Scientist: The target is a DUF5615 domain-containing protein from Actinomycetes.

Target sequence: MRCRFWPPRKLLIDECLSARLCGLLAEIGHDAVHVGDLGLLGKPDADVMAAAKEDERVVISADTDFGELLAKSGAALPSVVLLRRPGKTPEEQAAVLKATQ

Starting nanobody, numbered sequentially along the chain: EVQLVESGGGLVQPGGSLRLSCAASGRTDSIYQMGWFRQAPGQEREFVALIYWRGSSTDYSDSAKGRFTISRDNAKNTVYLQMNSLKPEDTGVYFCAARGVDYLLSDYWGQGTQVTVSS

Structure prediction before any mutation:
């Protein structure tokens, strides 16, 4: 099959969400890593944002502190998807992130 | 919502060059990645190039490497595809695409611009 698709989306899954989400997202074509995989557990949100920017990943989080950081810092930060009313299971969260086109 | 409008297509001789433009409008602050795809008659749409909107990384298909260059002007919300050493096999409709975060993870497509490489 010829290479006709976008390269996989690159995502960084924040501490508040399960690492199991990475495997579920890989099943639907995303390249997801968890902050635990990068040694970032317990680190400030600014460190997570810097890693995401360096690695060109979209941050996926349910933590409202990311929203406050984005509001104060502007366009210099990586893109963030905030799951404001996430489902309780990784499967529900992955389904929401399966977003149509 | 994001709207994408391509321009710069046309008829060019083999070995020639064209520069395509894609202007983004609407909620452009949500865009994190833009790219180009193409579709020849009777063929499936295929990836050509992408650029990360908030970084400097680019990626190219094997057929584009060495001949095509993707670039951006964030102030104009515009991405470009410089196509050099064009071949008849490059003929097709070229589509601009964007990935955004305005509705979780979203994809947007332009309507396309025709590129014809022929004597």
């Amino acid at each position: 099959m010829r290479c006709r698709f976008w390269p996989p989306r690159k995502l960084l899954i924040d501490e508040c969400l399960s690492a199991r989400l990475c495997g579920l997202l890989a099943e639907i074509g995303h390249d997801a890593v968890h902050v635990g995989d990068l040694g970032l557990l317990g680190k400030p949100d600014a460190d997570v944002m810097a890693a995401a920017k360096e690695d060109e990943r979209v941050v996926i989080s349910a933590d409202t502190d990311f929203g406050e950081l984005l509001a104060k810092s502007g366009a210099a930060l990586p893109s963030v998807v905030l799951l404001r009313r996430p489902g309780k299971t990784p499967e529900e969260q992955a389904a929401v992130l399966k977003a149509t086109q | 919502e994001v709207q994408l409008v391509e321009s710069g297509g046309g008829l060019v001789q083999p070995g020639g060059s064209l520069r395509l433009s894609c202007a983004a409008s609407g909620r452009t602050d949500s865009i994190y990645q833009m790219g180009w795809f193409r579709q020849a008659p009777g063929q499936e749409r295929e990836f050509v190039a992408l650029i990360y909107w908030r970084g400097s990384s680019t990626d190219y298909s094997d057929s584009a490497k060495g001949r095509f260059t993707i670039s951006r002007d964030n102030a104009k919300n515009t991405v470009y595809l410089q196509m050099n050493s064009l071949k008849p096999e490059d003929t097709g409709v070229y589509f601009c695409a964007a990935r955004g975060v305005d509705y979780l993870l979203s994809d947007y497509w332009g309507q396309g611009t025709q590129v014809t490489v022929s004597s």

Colleague: Every structure and outcome here comes from computational prediction, not from an assay.

Scientist: The first round is Met34Val. The binder's Met34, in CDR1, only grazes the target's Trp6. Does this make a weaker binder?

Colleague: Yes, it's predicted to be far weaker, and no reliable binding pose emerges. So slight a contact doesn't explain that. Position 34 usually faces a nanobody's core, so methionine may support the loops.

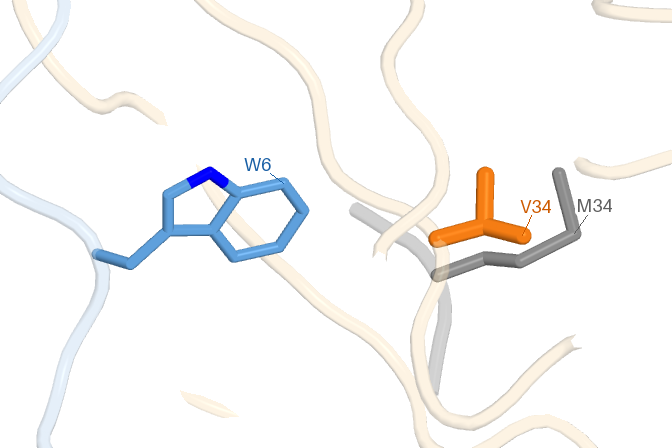
Met34Val beside the target's Trp6, with the old side chain gray, the new one orange and target residues blue. Only one of the repeated predictions is pictured each time, with dashes for its possible hydrogen bonds; the discussion ignores those that don't recur across predictions.

Scientist: Leu105, in CDR3, rests against the target's Arg9, His30 and Leu97. Assume Leu105Ala were introduced. Is binding predicted to drop?

Colleague: Yes, it's predicted to drop. Alanine keeps no lasting contact, and the binder's Val101 and Leu104 lose their hold on the target's Val81 and Val96, although new hydrogen bonds form elsewhere. Leucine's bulk probably anchors this stretch of the loop.

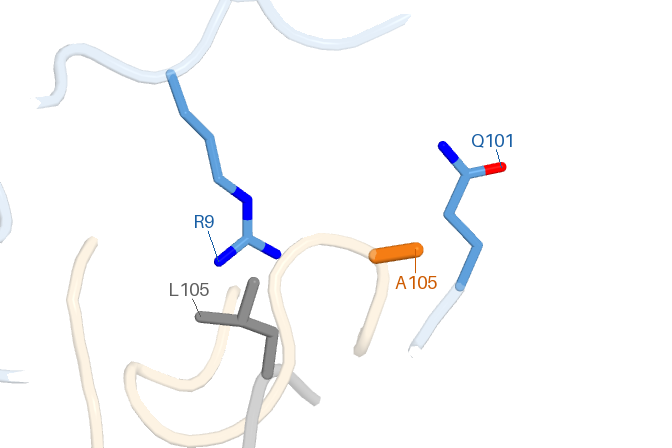
Leu105Ala near the target's Arg9 and Gln101, with the old binder laid onto the new pose.

Scientist: Asp59, in CDR2, just brushes the target's Pro7. Is Asp59Ser an upgrade?

Colleague: No, more of a predicted sidegrade, so it isn't kept. Serine sits just as lightly against Pro7, and the charge seems to matter little here.

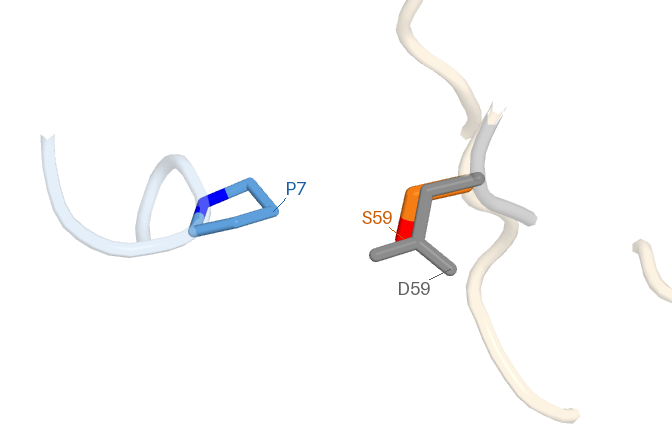
Asp59Ser beside the target's Pro7.

Scientist: Met34 lies near the target's Trp6, and Leu104 in CDR3 leans on its Val96. Is binding enhanced by Met34Lys+Leu104Val?

Colleague: No, it's predicted to be diminished. Lys34 has no stable contact, and Val104 moves to the target's Thr100. A charge facing the core or a shorter hydrophobic side chain could each be costly, but this pair can't separate them.

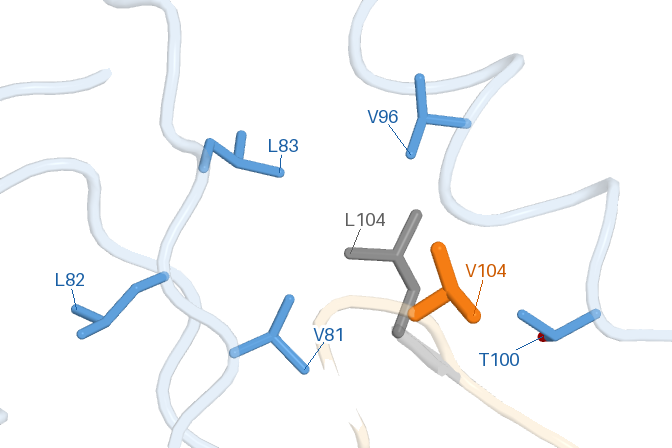
Leu104Val with the target's Val81, Leu82, Leu83, Val96 and Thr100.

Scientist: Arg99, in CDR3, lies against the target's Trp6 and Arg9, despite the like charge, and hydrogen-bonds to its Pro7 backbone. Would Arg99Tyr weaken the binder?

Colleague: Yes, by a large predicted margin, with no dependable pose. Removing the charge repulsion isn't enough. Perhaps tyrosine gives up the backbone hydrogen bond without fitting well enough to compensate.

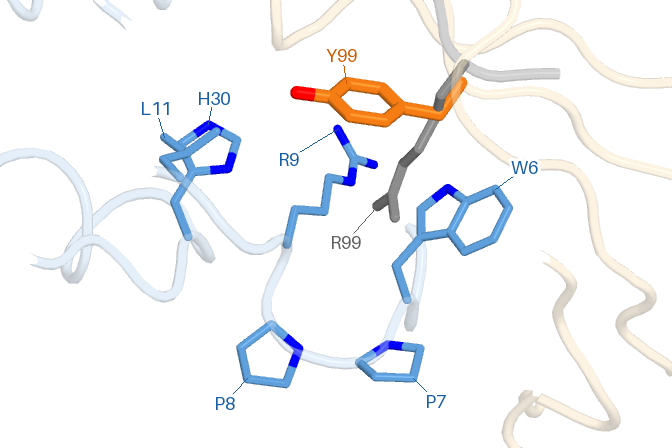
Arg99Tyr with the target's Trp6, Pro7, Pro8, Arg9, Leu11 and His30.

Scientist: Suppose Leu50Phe+Arg99Val were introduced. Leu50, in CDR2, meets the target's Trp6 and Pro7, the same stretch that Arg99 holds. Is binding predicted to drop?

Colleague: Yes, steeply, and again the binder can't be placed with confidence. Phenylalanine might crowd that stretch and valine might fall short of it, but either could be responsible.

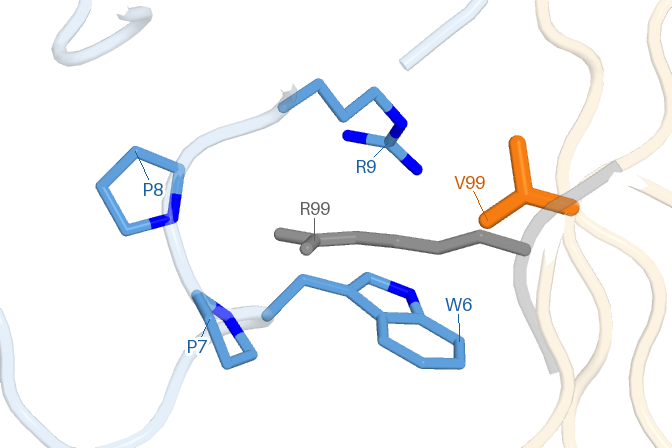
Arg99Val with the target's Trp6, Pro7, Pro8 and Arg9.

Scientist: Gly55, in CDR2, hardly reaches the target's Glu56. Is Gly55Val an upgrade?

Colleague: No, a predicted downgrade. Valine does press against Glu56, but it presumably offers that carboxylate a greasy surface where a hydrogen-bond donor would suit it better.

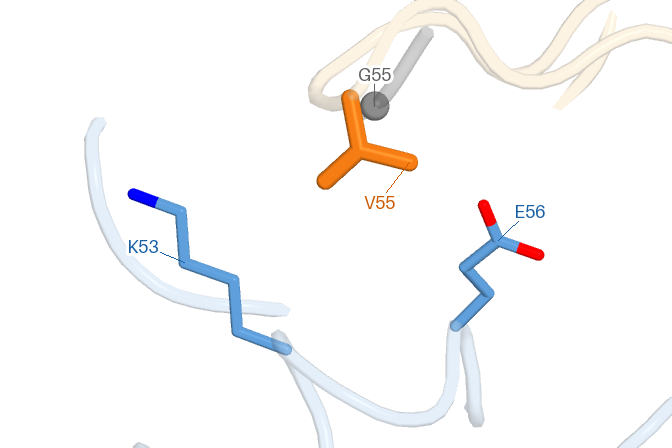
Gly55Val with the target's Lys53 and Glu56.

Scientist: Ser56, in CDR2, makes a backbone hydrogen bond to the target's Glu56, and Leu104 covers its Val96. Does Ser56Asn+Leu104Asp enhance binding?

Colleague: No, predicted binding is diminished. Asn56 loses the hydrogen bond, and Asp104 scarcely reaches Val96. An acid is probably a poor match for that hydrophobic patch, though either mutation could contribute.

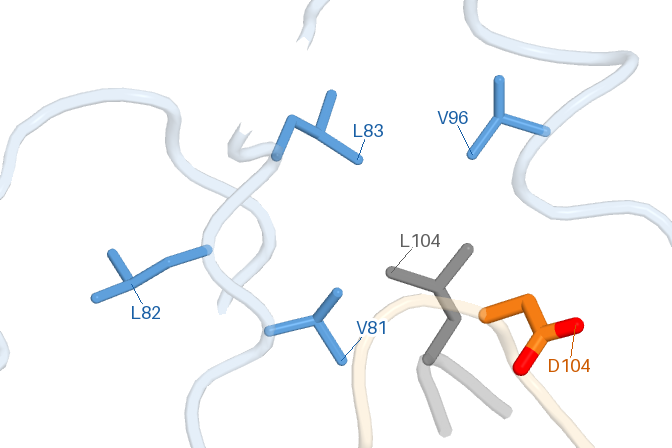
Leu104Asp with the target's Val81, Leu82, Leu83 and Val96.

Scientist: Gly100 and Ser106, both in CDR3, only skim the target's Arg9. I wonder whether Gly100Lys+Ser106Asp makes a weaker binder.

Colleague: Yes, weaker in the prediction. Neither new residue engages the target consistently, so the aspartate gains no salt bridge to Arg9. The contacts say little about why binding should suffer.

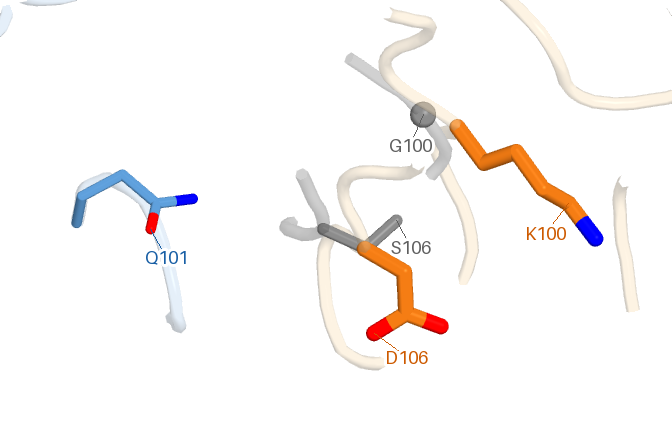
Gly100Lys+Ser106Asp near the target's Gln101.

Scientist: Assume Gly100Thr alone, replacing that same glycine at the edge of the target's Arg9. Is binding predicted to drop?

Colleague: No, it's predicted to rise, and this becomes the incumbent. The threonine has no persistent target contact, so the interface doesn't explain the gain. Replacing a flexible glycine may steady CDR3.

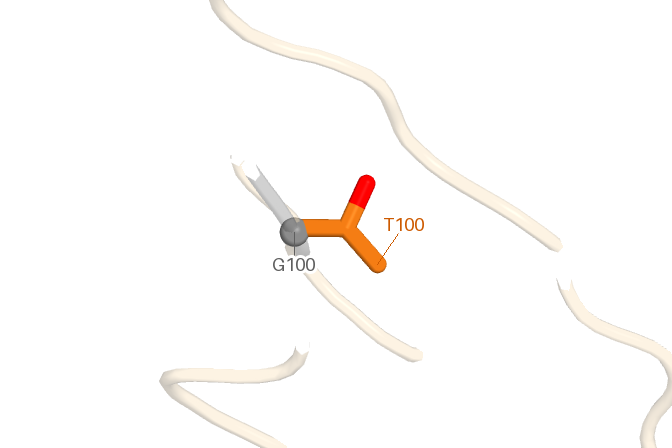
Gly100Thr, with no target residue close enough to be drawn.

Scientist: In this incumbent, Gly55 is still just within reach of the target's Glu56, and Leu105 contacts its Arg9, Leu97 and Ala99. Is Gly55Asn+Leu105Met an upgrade?

Colleague: No, it's modelled as a downgrade. Asn55 hydrogen-bonds to Glu56, while Met105 keeps Arg9 and Leu97 and adds a backbone hydrogen bond to the target's Thr100. However, the binder's framework Glu44 loses its salt bridge to the target's Arg4. The new bonds may not repay changes elsewhere, and neither mutation can be singled out.

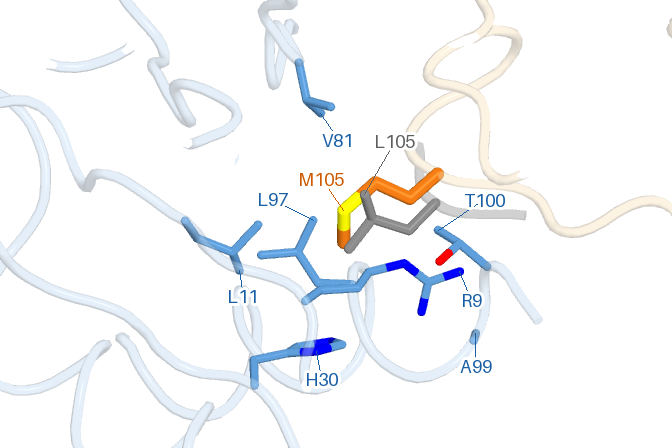
Leu105Met with the target's Arg9, Leu11, His30, Val81, Leu97, Ala99 and Thr100.

Scientist: Tyr52, in CDR2, lies along the target's Glu56, and Ala97, at the base of CDR3, sits against its Trp6. Is binding enhanced by Tyr52Lys+Ala97Tyr?

Colleague: No, it's predicted to be greatly diminished, with no trustworthy pose. Lysine could in principle pair with Glu56, but it removes an aromatic surface, and tyrosine may overfill the space beside Trp6. Both explanations are tentative.

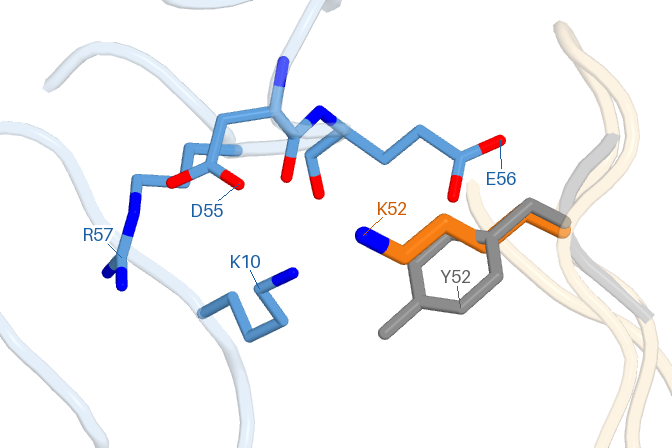
Tyr52Lys with the target's Lys10, Asp55, Glu56 and Arg57, the variant laid onto the earlier design's pose.

Scientist: Does Tyr52Phe+Gly55Thr make a weaker binder? Both positions face the target's Glu56, the tyrosine closely and the glycine faintly.

Colleague: Not weaker, just equivalent in the prediction, so the incumbent stays. Phe52 keeps the contact, suggesting the hydroxyl is dispensable. Thr55 gains a hydrogen bond to Glu56 while the binder's Ser57 loses one, which may even things out.

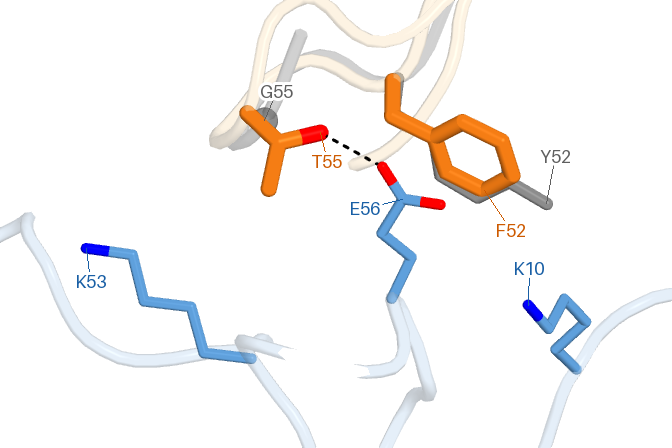
Tyr52Phe+Gly55Thr with the target's Lys10, Lys53 and Glu56.

Scientist: Tyr32, in CDR1, hydrogen-bonds to the target's Arg9 and touches its Val58. Arg99 still meets the target's Trp6, Pro7 and Arg9. With Tyr32His+Arg99Trp, is binding predicted to drop?

Colleague: No, it's predicted to rise, and both mutations enter the incumbent. His32 hydrogen-bonds to the target's Ser79 and Glu56 backbone, and nestles against Arg57 and Val58. Trp99 keeps Trp6 and Arg9 and extends to Leu11, His30 and Val58. Its broad, uncharged ring may fill that surface as tyrosine could not, or histidine may make room for it. This round can't divide the credit.

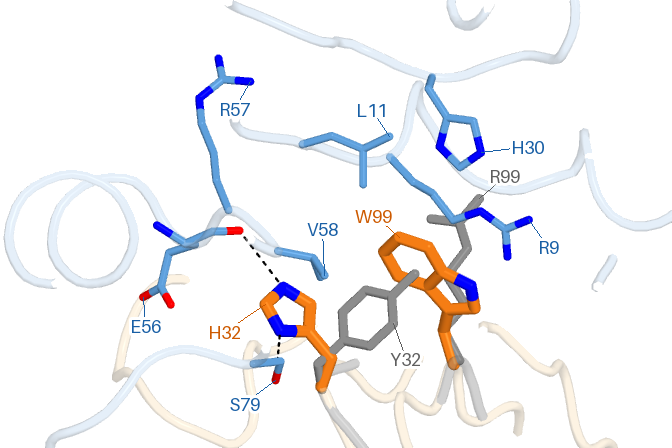
Tyr32His+Arg99Trp with the target's Arg9, Leu11, His30, Glu56, Arg57, Val58 and Ser79.

Scientist: Gly55 now grazes the target's Lys53 and Glu56, while the binder's Thr100 has no regular contact. Is Gly55Ser+Thr100Ser an upgrade?

Colleague: Yes, a predicted upgrade, and the new incumbent. Ser55 hydrogen-bonds to Glu56, Ser100 stays off the target, and Trp99 gains a hydrogen bond to the target's Gln101. A compact donor plausibly suits position 55. Still, asparagine and threonine also bonded to Glu56 without a net gain in their pairs, so the change at 100 may matter too.

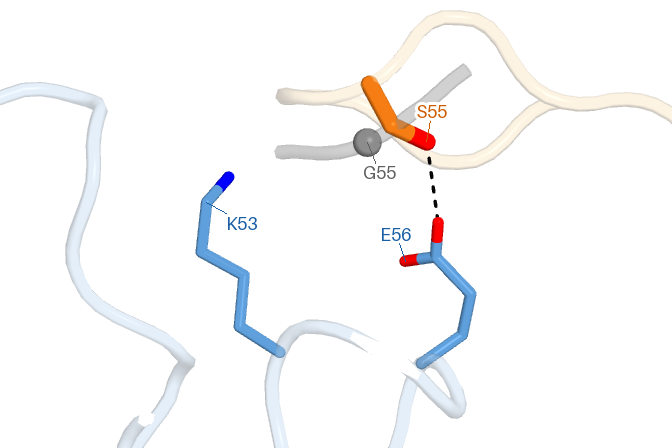
Gly55Ser with the target's Lys53 and Glu56.

Scientist: Trp99 spans the target's Trp6, Arg9, Leu11, His30 and Val58, and bonds to its Gln101. Is binding enhanced by the reversion Trp99Arg?

Colleague: No, it's predicted to be diminished. Arginine recovers the Pro7 backbone hydrogen bond, but gives up Leu11, His30, Val58 and Gln101 and puts positive charge beside Arg9 again. This isolates tryptophan's benefit in the incumbent, which likely comes from wider coverage without repulsion.

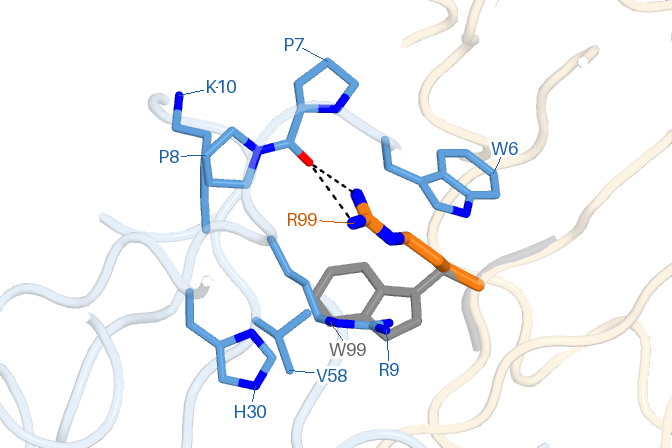
Trp99Arg with the target's Trp6, Pro7, Pro8, Arg9, Lys10, His30 and Val58.

Scientist: Ser57, in CDR2, is only marginally in touch with the target's Glu56. Leu105 now contacts the target's Val81, Leu97 and Gln101, with a backbone hydrogen bond to its Thr100. Would Ser57Val+Leu105Phe weaken the binder?

Colleague: Yes, that's the prediction. Val57 remains peripheral. Phe105 reaches the target's Leu11, His30 and Ile60, but Trp99 loses Leu11 and His30. The two rings may compete for one surface, though valine could share the blame.

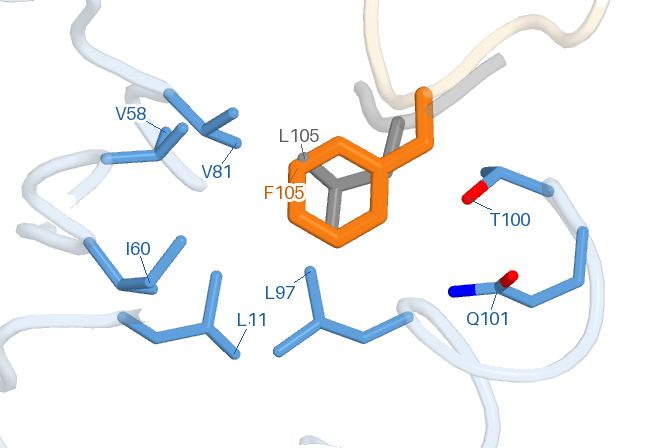
Leu105Phe with the target's Leu11, Val58, Ile60, Val81, Leu97, Thr100 and Gln101.

Scientist: Leu104 now rests on the target's Val81 and Thr100, and Ser106 brushes that same threonine. Assume Leu104Asp+Ser106Thr. Is binding predicted to drop?

Colleague: Yes, it's predicted to drop. Asp104 falls out of contact, Thr106 stays marginal, and the neighboring Leu105 loses the target's Leu97. As before, aspartate seems ill suited to this nonpolar patch, although it has only appeared in pairs.

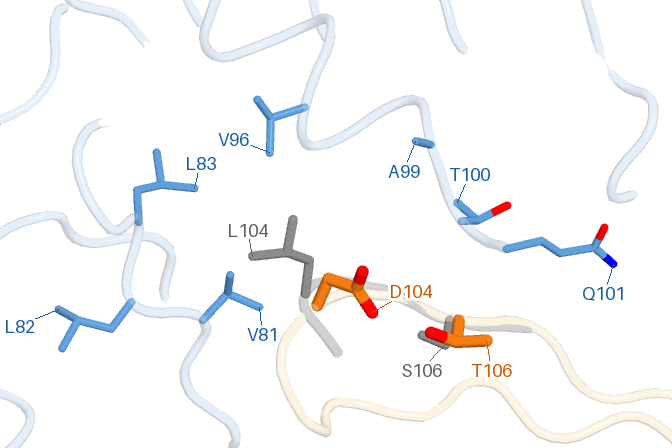
Leu104Asp+Ser106Thr with the target's Val81, Leu82, Leu83, Val96, Ala99, Thr100 and Gln101.

Scientist: His32 hydrogen-bonds to the target's Ser79 and Glu56 backbone and touches its Val58, while Trp99 covers the surface around its Arg9. Is His32Asp+Trp99Arg an upgrade?

Colleague: No, a large predicted downgrade. Asp32 retains only the Ser79 hydrogen bond, and Arg99 returns to its former contacts. Trp99Arg alone costs less, which points to a further penalty from aspartate, probably because it lacks the ring and brings negative charge near Glu56.

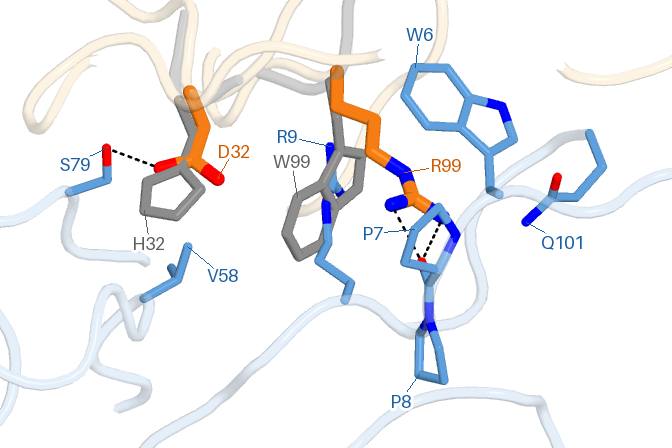
His32Asp+Trp99Arg with the target's Trp6, Pro7, Pro8, Arg9, Val58, Ser79 and Gln101.

Scientist: Which design comes out best overall?

Colleague: The incumbent carrying Tyr32His+Gly55Ser+Arg99Trp+Gly100Ser relative to the start. It's predicted to bind far better than the starting nanobody, with a confidently modelled interface.

Final sequence: EVQLVESGGGLVQPGGSLRLSCAASGRTDSIHQMGWFRQAPGQEREFVALIYWRSSSTDYSDSAKGRFTISRDNAKNTVYLQMNSLKPEDTGVYFCAAWSVDYLLSDYWGQGTQVTVSS

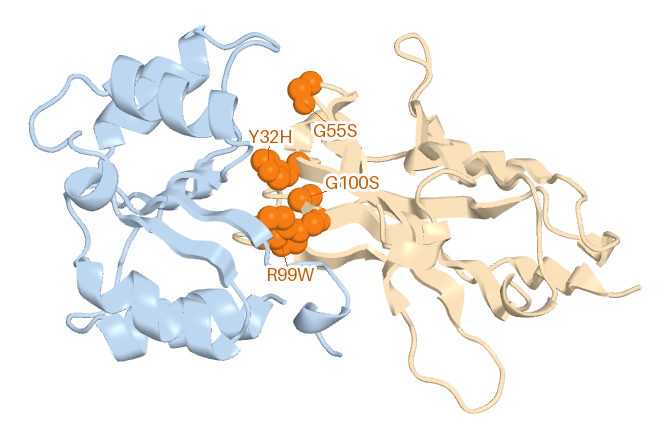
The whole final complex, with the target pale blue, the binder pale orange and side chains that differ from the start as orange spheres.

Scientist: So what does this target want from a binder?

Colleague: The predictions favor tryptophan at binder position 99, spread over the target's Trp6, Arg9, Leu11, His30 and Val58, together with histidine at 32, bonding to its Ser79 and Glu56 backbone. They favor leucines at 104 and 105 against the target's Val81 and the helix bearing Leu97 and Thr100. Near the target's Glu56, an aromatic ring at 52 and a small donor at 55 fit well. Position 100 does well with serine or threonine, apparently indirectly. The binder's Phe37, Leu50 and Ala97 remain around the target's Trp6, and its Asp107 keeps a salt bridge to the target's Arg9.

The predictions argue against valine at 34 or 55, alanine at 105, and tyrosine or a return to arginine at 99. Aspartate at 32 also looks costly. Less certainly, since the evidence comes from pairs, they discourage an acid at 104 and extra bulk at 50, 97 or 105. New contacts alone are a poor guide, because a side chain can gain them while its neighbors lose theirs.